Scientist: The target is a DUF2147 domain-containing protein from Burkholderiales: MRKLLAVLALTVAPTCAFSQVPGCLVGRWKSDEALTLADMRKHPEVTERAKALFENRFFGRLILIFGSRHIGSYFEDEQGRADLSFDEVRVVESGSNWATLRSRLLGVEHLQRWGCENGRIYAVITKWEFREYFSPLP

The starting design is an 89-residue minibinder: MKIKTNLPPKDLKKAAKEVLKAYKEYKKAAKKDKGEAPFDELVEKLEKVFDKYGLPPAVVALVYLAMKSADDAVNLLDALDKYEEIKKQ

Co-folded model of the target and the binder:
Amino acid sequence: MRKLLAVLALTVAPTCAFSQVPGCLVGRWKSDEALTLADMRKHPEVTERAKALFENRFFGRLILIFGSRHIGSYFEDEQGRADLSFDEVRVVESGSNWATLRSRLLGVEHLQRWGCENGRIYAVITKWEFREYFSPLP
Amino acid sequence: MKIKTNLPPKDLKKAAKEVLKAYKEYKKAAKKDKGEAPFDELVEKLEKVFDKYGLPPAVVALVYLAMKSADDAVNLLDALDKYEEIKKQ
Repeated sequence: MRKLLAVLALTVAPTCAFSQVPGCLVGRWKSDEALTLADMRKHPEVTERAKALFENRFFGRLILIFGSRHIGSYFEDEQGRADLSFDEVRVVESGSNWATLRSRLLGVEHLQRWGCENGRIYAVITKWEFREYFSPLP
Repeated sequence: MKIKTNLPPKDLKKAAKEVLKAYKEYKKAAKKDKGEAPFDELVEKLEKVFDKYGLPPAVVALVYLAMKSADDAVNLLDALDKYEEIKKQ
């Protein structure tokens, strides 16, 4: 008489190891108002209210400290480094010069597309697909 | 960035906190529901904040300074535009 072995197969979902941020994003960066506004102006869907806000010194003051697993940020002219915050970053998808990154900022989850271009980096502003450019800092 | 307001700093900080709370709730709801209901609820919550404190643009600027995110500022700006559209009716 043969007993049927009723083994519950425990399925262990493999947990992918965290990928690191692409090397071209790693560094210290400052928001570049002139390049950002030039790119924004190529996008006719950007509303007049948004243009008025963005053209009133909205860009150009954010500093990023981009690591392989964390991103730090602060505004240059407010509390300065006293406002520095670091958040863990996870790679959702990436290539050699771009990444979709997930992070949490003040309890809000962000899914943000980043890219590298000519020694700069950019973040894609999702609604209108224009780019906030950041230029390197020493 | 220029923040133009007559509000006392304490009231401006309170308004920004209330907007941030409403925005966090919106982001959670929008992950579950891709329709317009989460955004409409955000606008309803923001109506109460904006009516109470009377200053929509300064609050968006303050939330941007706290969150350091242009994407989230754009979302709040959309909610502000909807609020002002409703108020004109």

What does the site look like?

Colleague: The target offers a hydrophobic surface around Leu53, Phe54, Phe58 and Phe75, bordered by Arg49, Ser73 and Ser85, a loop carrying Leu106, and the stretch from Ile125 to Trp128. Every structure and outcome here is computed, with no experiment behind it. Mutations are always in the binder, and the partners they touch belong to the target. Each candidate is built on the best design so far, called the reference.

Scientist: Take Ala66Asp, Ala73Ile and Leu80Lys. Ala66 grazes Leu106, Ala73 rests on Phe58, and Leu80 on Arg49. Does this candidate bind more tightly or more loosely?

Colleague: Far more loosely, by prediction, with no reliable docking. Lysine may repel Arg49, and aspartate may suit a leucine neighbor poorly, but the effects cannot be separated.

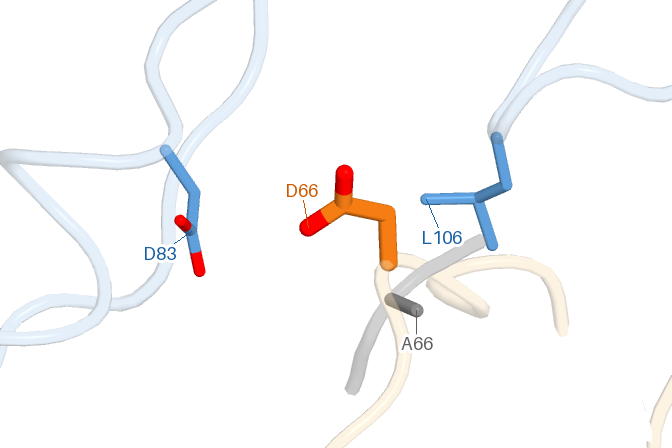
Ala66Asp near target Asp83 and Leu106, with the old side chain gray, the new one orange and target residues blue. Each close-up shows one of several predicted models, with close polar atoms joined by dashes; the description keeps to bonds found in a majority of the models.

Scientist: How do Lys31Pro, Ala66His and Lys68Pro alter the interaction? Lys31 pairs with Glu109 and Ala66 grazes Leu106. Loop residue Lys68 lies against Leu62, Ser73 and Phe75, bonding to Asp83 and Ser85.

Colleague: The predicted interaction is enhanced, and this becomes the reference. Pro31 gives up the salt bridge, His66 meets Phe75 and hydrogen-bonds to Glu78, and Pro68 settles against Leu105, Leu106, Val108 and His110. Binder Asp71 also gains a bond to the Lys127 backbone. These gains plausibly outweigh the lost lysine contacts.

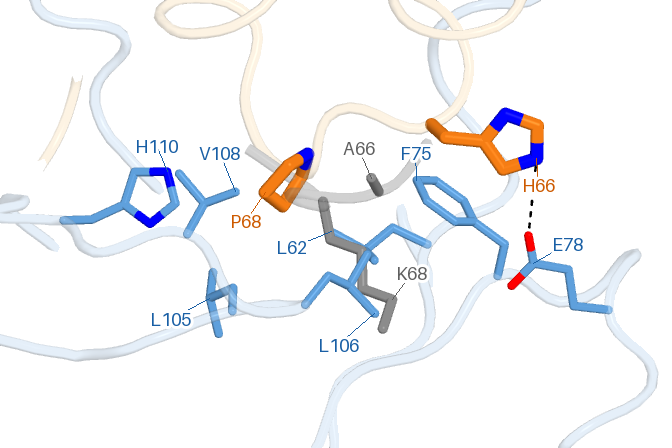
Lys68Pro and Ala66His with target Phe75, Glu78, Leu106 and Val108.

Scientist: Evaluate Met1Gln, Lys24Glu, Pro68Leu and Ala70Asn. Met1 now has no lasting partner, Lys24 touches Gly107 and Val108, Pro68 sits by Leu106, and Ala70 meets Phe54, Phe59 and Ile125.

Colleague: It probably underperforms the reference by far, and its placement is uncertain. Asparagine would put a polar amide among hydrophobic residues, while leucine removes proline's restraint on the loop.

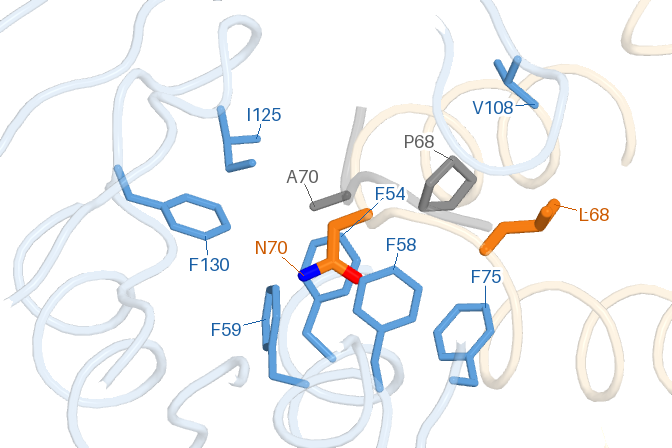
Ala70Asn and Pro68Leu, overlaid on the earlier pose, near target Phe54, Phe59, Val108 and Ile125.

Scientist: Do Leu65Ile, Asp71Tyr and Leu80Phe damage the interface? Leu65 bonds to Arg61 through its backbone, and Leu80 brushes Arg49. Asp71 lies against Ile125 and hydrogen-bonds to Thr126 and the Lys127 backbone.

Colleague: Yes, binding likely suffers badly, and no dependable complex emerges. I suspect tyrosine, which is too large to reproduce a short carboxylate's bonds to the target backbone.

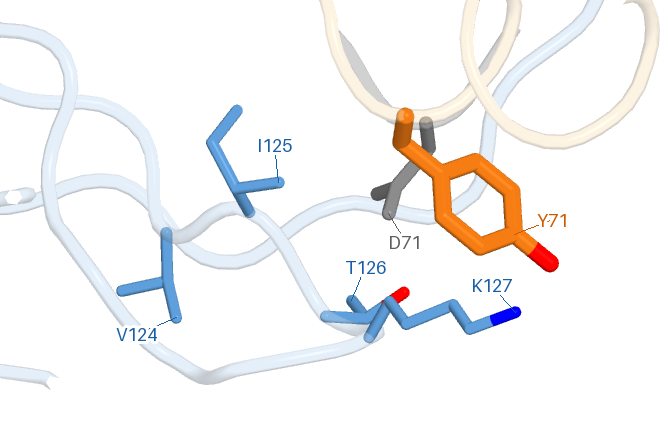
Asp71Tyr, overlaid on the earlier pose, beside target Ile125, Thr126 and Lys127.

Scientist: Could Lys28Arg, Pro68Met and Leu77Trp give a tighter hold? Lys28 skims Glu109, Pro68 lies by Leu106 and Val108, and Leu77 touches Leu53.

Colleague: No, a much looser hold is expected, without a settled binding mode. Tryptophan may crowd the target's helix, and methionine may leave the binder's loop too flexible.

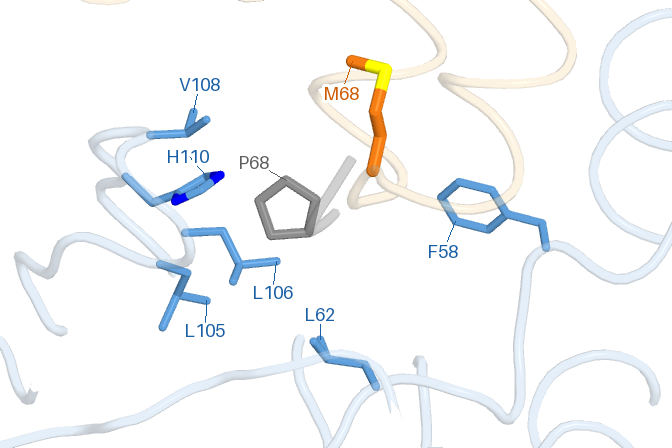
Pro68Met, overlaid on the earlier pose, near target Leu105, Leu106, Val108 and His110.

Scientist: Consider Tyr64Phe, Leu65Gln, Val74Ile and Asp81Glu. Tyr64 touches Phe58 and Leu53, bonding to the latter's backbone, and Leu65 bonds to Arg61. Val74 meets Phe54, Lys127 and Trp128, and Asp81 pairs with Arg49. Is this the better binder?

Colleague: Yes, predicted better, so all four carry forward. Phe64 keeps only Leu53, while Gln65 and Ile74 retain their predecessors' partners. Glu81 lies along Arg49 as well as pairing with it. Binder His66 adds packing with Glu78, and Ala73 with Phe54. A snugger fit may explain the gain, though no mutation earns individual credit.

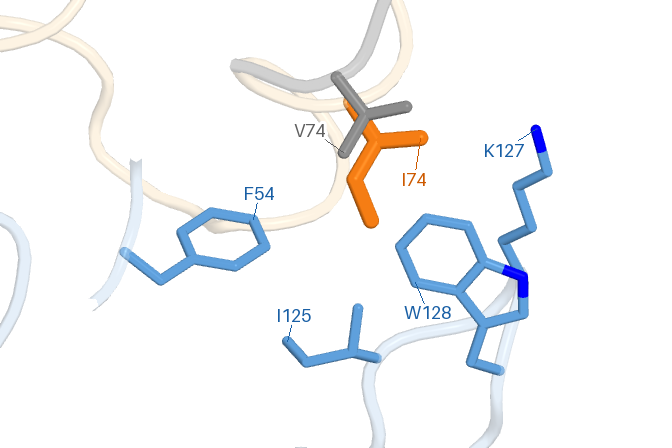
Val74Ile among target Phe54, Lys127 and Trp128.

Scientist: With Pro68Lys, Ala70Pro and Ile74Ser, is binding tighter or looser? Pro68 sits by Leu106, Ala70 by Phe54, Phe59 and Ile125, and Ile74 by Phe54, Lys127 and Trp128.

Colleague: Tighter, by prediction, making this the reference. Lys68 returns to Leu62 and Phe75, hydrogen-bonding to Ser73, Ser85 and the Asp83 backbone. Pro70 adds Phe58 to alanine's partners, and Ser74 hydrogen-bonds to Trp128. Proline may steady the start of the binder's fourth helix, while lysine supplies both a greasy stem and a polar tip.

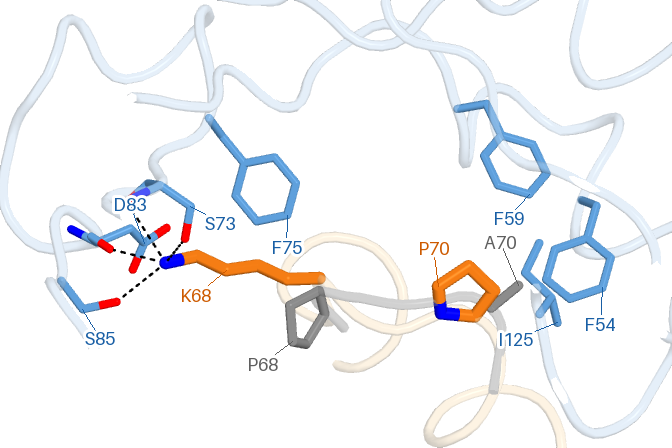
Pro68Lys and Ala70Pro with target Phe54, Phe59, Ser73, Phe75 and Ser85.

Scientist: What do Met67Trp, Lys68Arg and Glu81Asp do to the interaction? Met67 brushes Phe58 and Phe75, Lys68 bonds to Ser73, Asp83 and Ser85, and Glu81 rests against Arg49.

Colleague: It is greatly diminished in the prediction. Trp67 makes only glancing contact, and Asp81 forms a salt bridge with Arg49. Arg68 keeps a bond to Ser73 but loses Asp83 and Ser85, suggesting that its broad tip fits less well than lysine's.

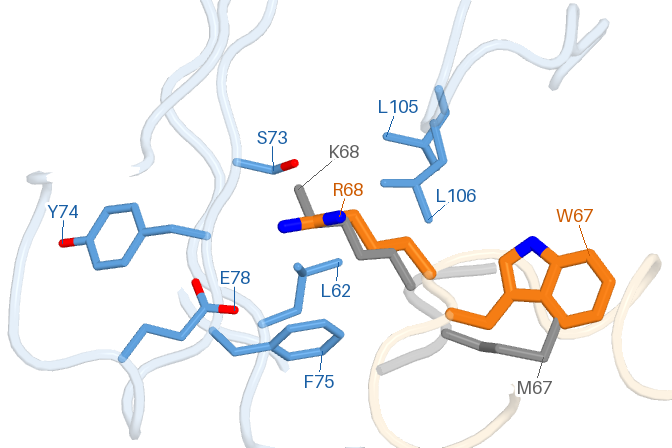
Lys68Arg and Met67Trp near target Leu62, Ser73, Phe75 and Leu106.

Scientist: How do Lys4Glu, Lys24Ala and Ser74Ile compare? Lys4 has no regular partner, Lys24 touches Leu106, and Ser74 touches Lys127 and bonds to Trp128.

Colleague: The candidate probably matches the reference, which stays. Glu4 remains unengaged and Ala24 only skims Leu106 and Val108. Ile74 trades the hydrogen bond for packing with Phe54 and Trp128, so either kind of contact seems workable there.

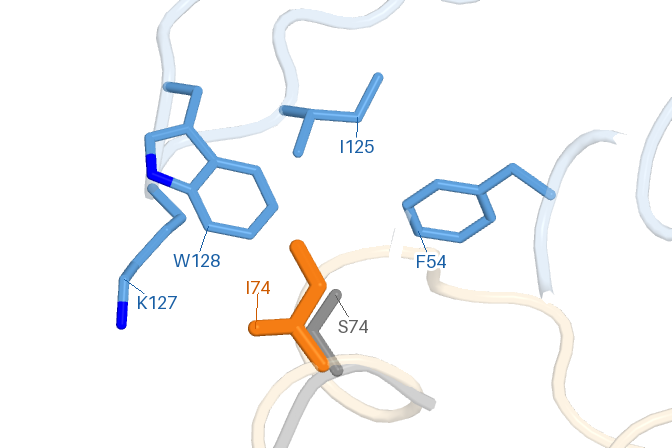
Ser74Ile beside target Phe54, Lys127 and Trp128.

Scientist: Do Met67Gln, Glu81Leu and Glu84Leu harm the interface? Met67 grazes Phe58 and Phe75, Glu81 lies against Arg49, and Glu84 forms a salt bridge with it.

Colleague: Yes, binding likely suffers greatly, and the binder adopts another pose. Neither leucine engages the target, and Gln67 just reaches Glu109. Removing the acids beside Arg49 plausibly releases that end of the helix.

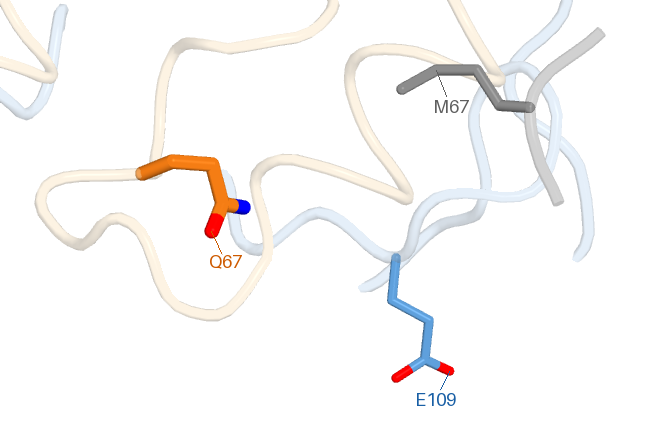
Met67Gln near target Glu109, with the old binder overlaid on the new pose.

Scientist: Could Lys28Leu, Ala73Val, Leu77Val and Glu81Tyr tighten the hold? Lys28 touches Leu106, Ala73 touches Phe58, Leu77 meets Arg49 and Ala50, and Glu81 meets Arg49.

Colleague: No, the modelled hold is much looser, with no trustworthy placement. Valine branches close to the backbone and favors helices less than alanine or leucine, so these swaps may unsettle the binder's main contact helix.

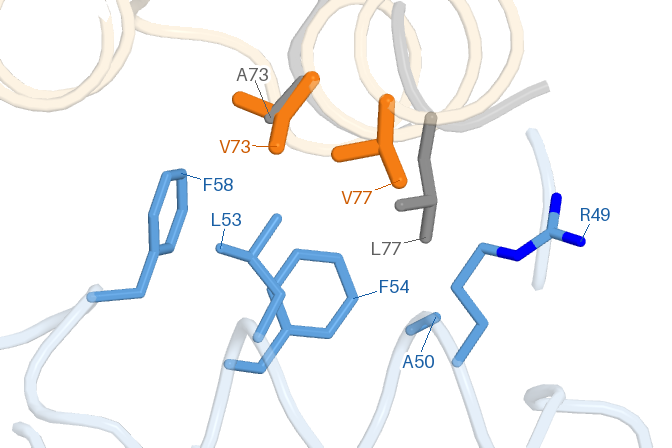
Ala73Val and Leu77Val facing target Arg49, Ala50, Leu53 and Phe58.

Scientist: Do Gly54Val, Phe64Tyr, Gln65Leu and Ala79Gly make a better binder? Gly54 and Ala79 lack steady partners, Phe64 touches Leu53, and Gln65 bonds to Arg61 through its backbone.

Colleague: No, predicted far worse, and the docking is unresolved. Tyr64 and Leu65 both appear in earlier references, so contacts explain little. Losing a loop glycine and putting one into a helix may destabilize the binder itself.

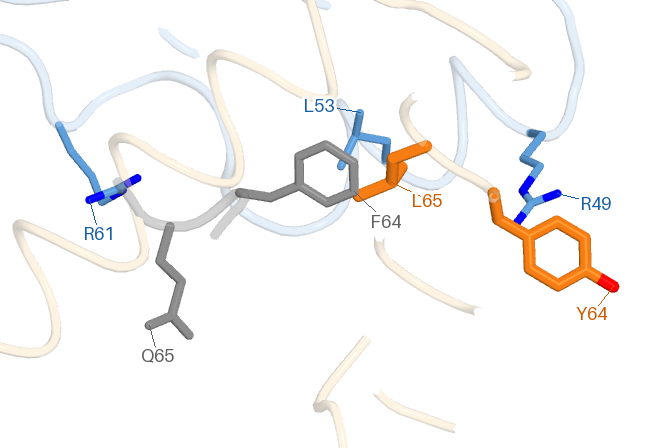
Phe64Tyr and Gln65Leu, overlaid on the earlier pose, near target Leu53 and Arg61.

Scientist: Take Gln65Lys, His66Tyr and Asp71Leu. Gln65 bonds to Arg61, His66 to Glu78, and Asp71 to the backbone of Thr126 and Lys127. Tighter or looser?

Colleague: Much looser, the prediction says. Lys65 keeps the backbone bond, but Tyr66 disengages and Leu71 touches His110 instead. Binder Ser74 also loses its bond to Trp128. Leucine's side chain cannot hydrogen-bond, so the loss of polar anchors is a likely cause.

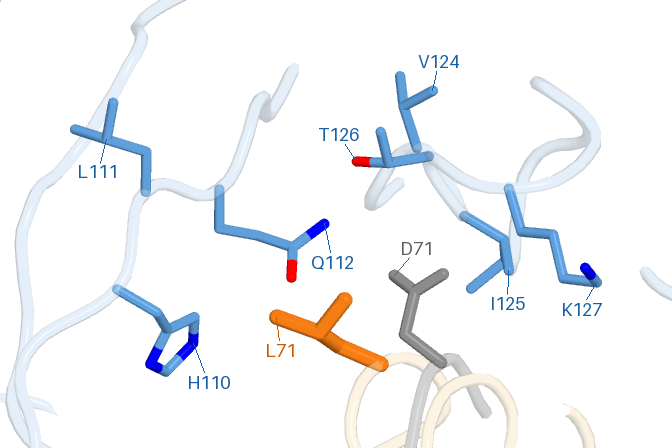
Asp71Leu near target His110, Ile125, Thr126 and Lys127.

Scientist: How do Gln65Leu, His66Leu, Ser74Ile and Glu81Asp change the interaction? The old residues meet Arg61, Glu78, Trp128 and Arg49, respectively.

Colleague: The computed interaction is sharply diminished. Leu65 keeps its backbone bond, Ile74 nestles against Phe54 and Trp128, and Asp81 pairs with Arg49. Leu66 loses Glu78, however, and binder Lys68 loses Asp83 and Ser85. Since Ile74 is tolerated in another candidate, I suspect the missing histidine more.

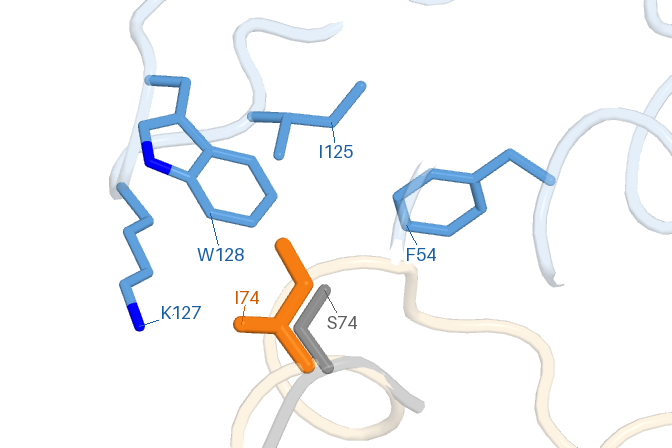
Ser74Ile with target Phe54, Ile125, Lys127 and Trp128.

Scientist: Evaluate Lys24Arg, Leu77Phe and Glu81Trp. Lys24 touches Leu106, Leu77 meets Arg49 and Ala50, and Glu81 lies along Arg49.

Colleague: It probably falls far below the reference, with no convincing bound arrangement. Aromatic rings on neighboring helical turns may be too bulky here, and an acid beside Arg49 disappears.

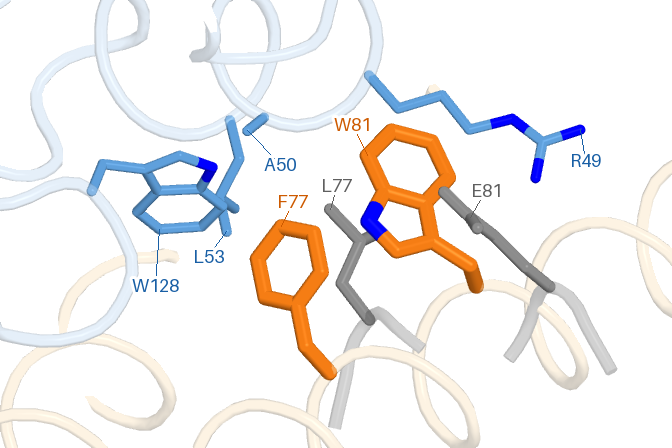
Leu77Phe and Glu81Trp facing target Arg49, Ala50 and Leu53.

Scientist: Do His66Gln, Asp71Gln and Ala73Val damage the interface? His66 bonds to Glu78, Asp71 to the backbone of Thr126 and Lys127, and Ala73 rests on Phe58.

Colleague: Yes, binding likely suffers severely. Val73 adds contact with Phe54, but both glutamines merely graze the target, and binder Ser74 loses its Trp128 bond. Polarity alone seems insufficient at 66 and 71, where length and shape probably matter too.

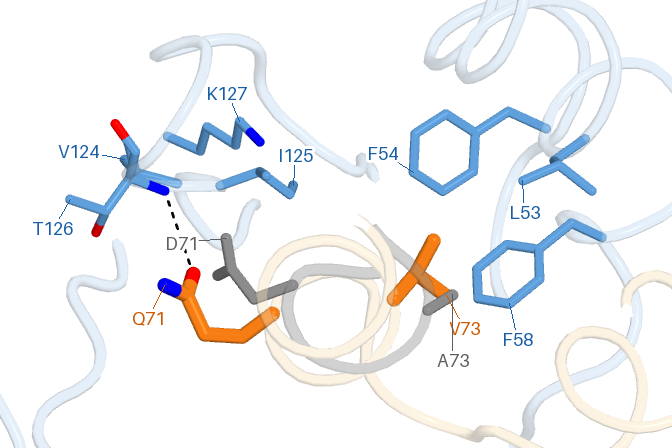
Asp71Gln and Ala73Val near target Phe54, Phe58, Thr126 and Lys127.

Scientist: Could Lys24Leu, Ser74His and Glu81Gln strengthen the hold? Lys24 touches Leu106, Ser74 bonds to Trp128, and Glu81 touches Arg49.

Colleague: No, a far looser hold is expected, and the binder's position is unclear. Histidine may not fit a space that accepts serine, valine or isoleucine, and glutamine removes a charge near Arg49.

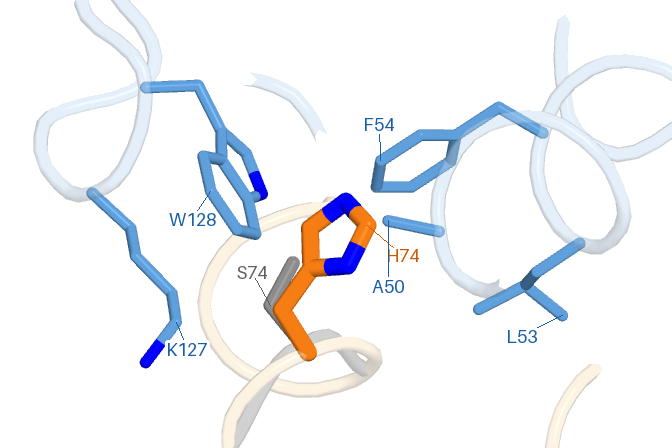
Ser74His, overlaid on the earlier pose, near target Phe54, Lys127 and Trp128.

Scientist: Consider Lys24Arg, Lys68Asn, Asp78Glu and Glu84Lys. Lys24 touches Leu106, and Lys68 bonds to Ser73, Asp83 and Ser85. Asp78 pairs with Lys127, and Glu84 with Arg49. Is this the better binder?

Colleague: No, predicted far worse, without a credible docking. Asparagine is probably too short to replace lysine's bonds, and Lys84 would turn attraction to Arg49 into repulsion.

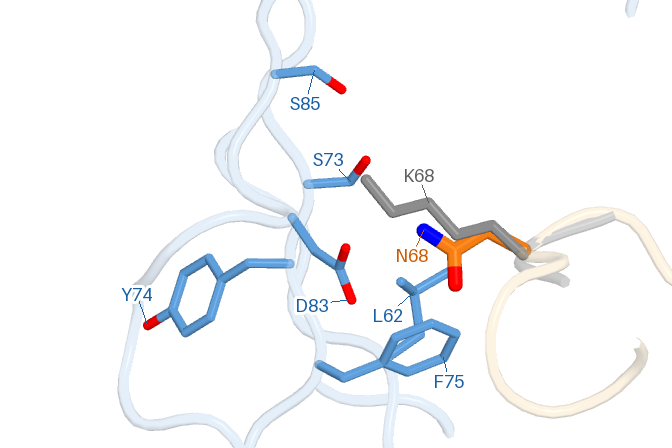
Lys68Asn, overlaid on the earlier pose, near target Ser73, Phe75, Asp83 and Ser85.

Scientist: Which design comes out best overall?

Colleague: The reference carrying Lys31Pro, Tyr64Phe, Leu65Gln, Ala66His, Ala70Pro, Val74Ser and Asp81Glu, with Lys68 restored. It is predicted to bind far better than the start, with a confidently modelled interface.

Its sequence is: MKIKTNLPPKDLKKAAKEVLKAYKEYKKAAPKDKGEAPFDELVEKLEKVFDKYGLPPAVVALVFQHMKSPDDASNLLDALEKYEEIKKQ

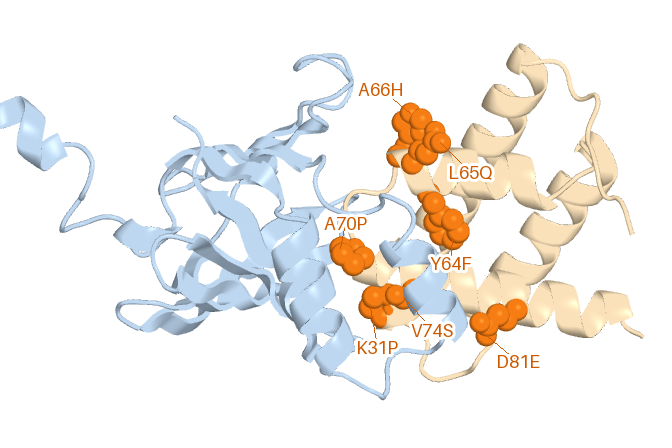
The final complex, with the target pale blue, the binder pale orange and side chains that differ from the start as orange spheres.

Scientist: So what does this target want from a binder?

Colleague: The predictions favor compact hydrophobic contacts surrounded by precisely placed polar groups. On the binder, that means Pro70 and Ala73 against the target's phenylalanines, Phe64 against Leu53, and Leu77 beside Arg49 and Ala50. His66 should reach target Glu78, Lys68 the pocket around Ser73 and Ser85, and Asp71 the backbone of Thr126 and Lys127. Position 74 accepts serine or isoleucine. Acids belong at 78, facing Lys127, and at 81 and 84, facing Arg49.

The predictions disfavor replacing His66 or Asp71, enlarging 73 or 77, and stripping or reversing the negative charge near Arg49. Because mutations always arrive in groups, each single-position preference remains an inference.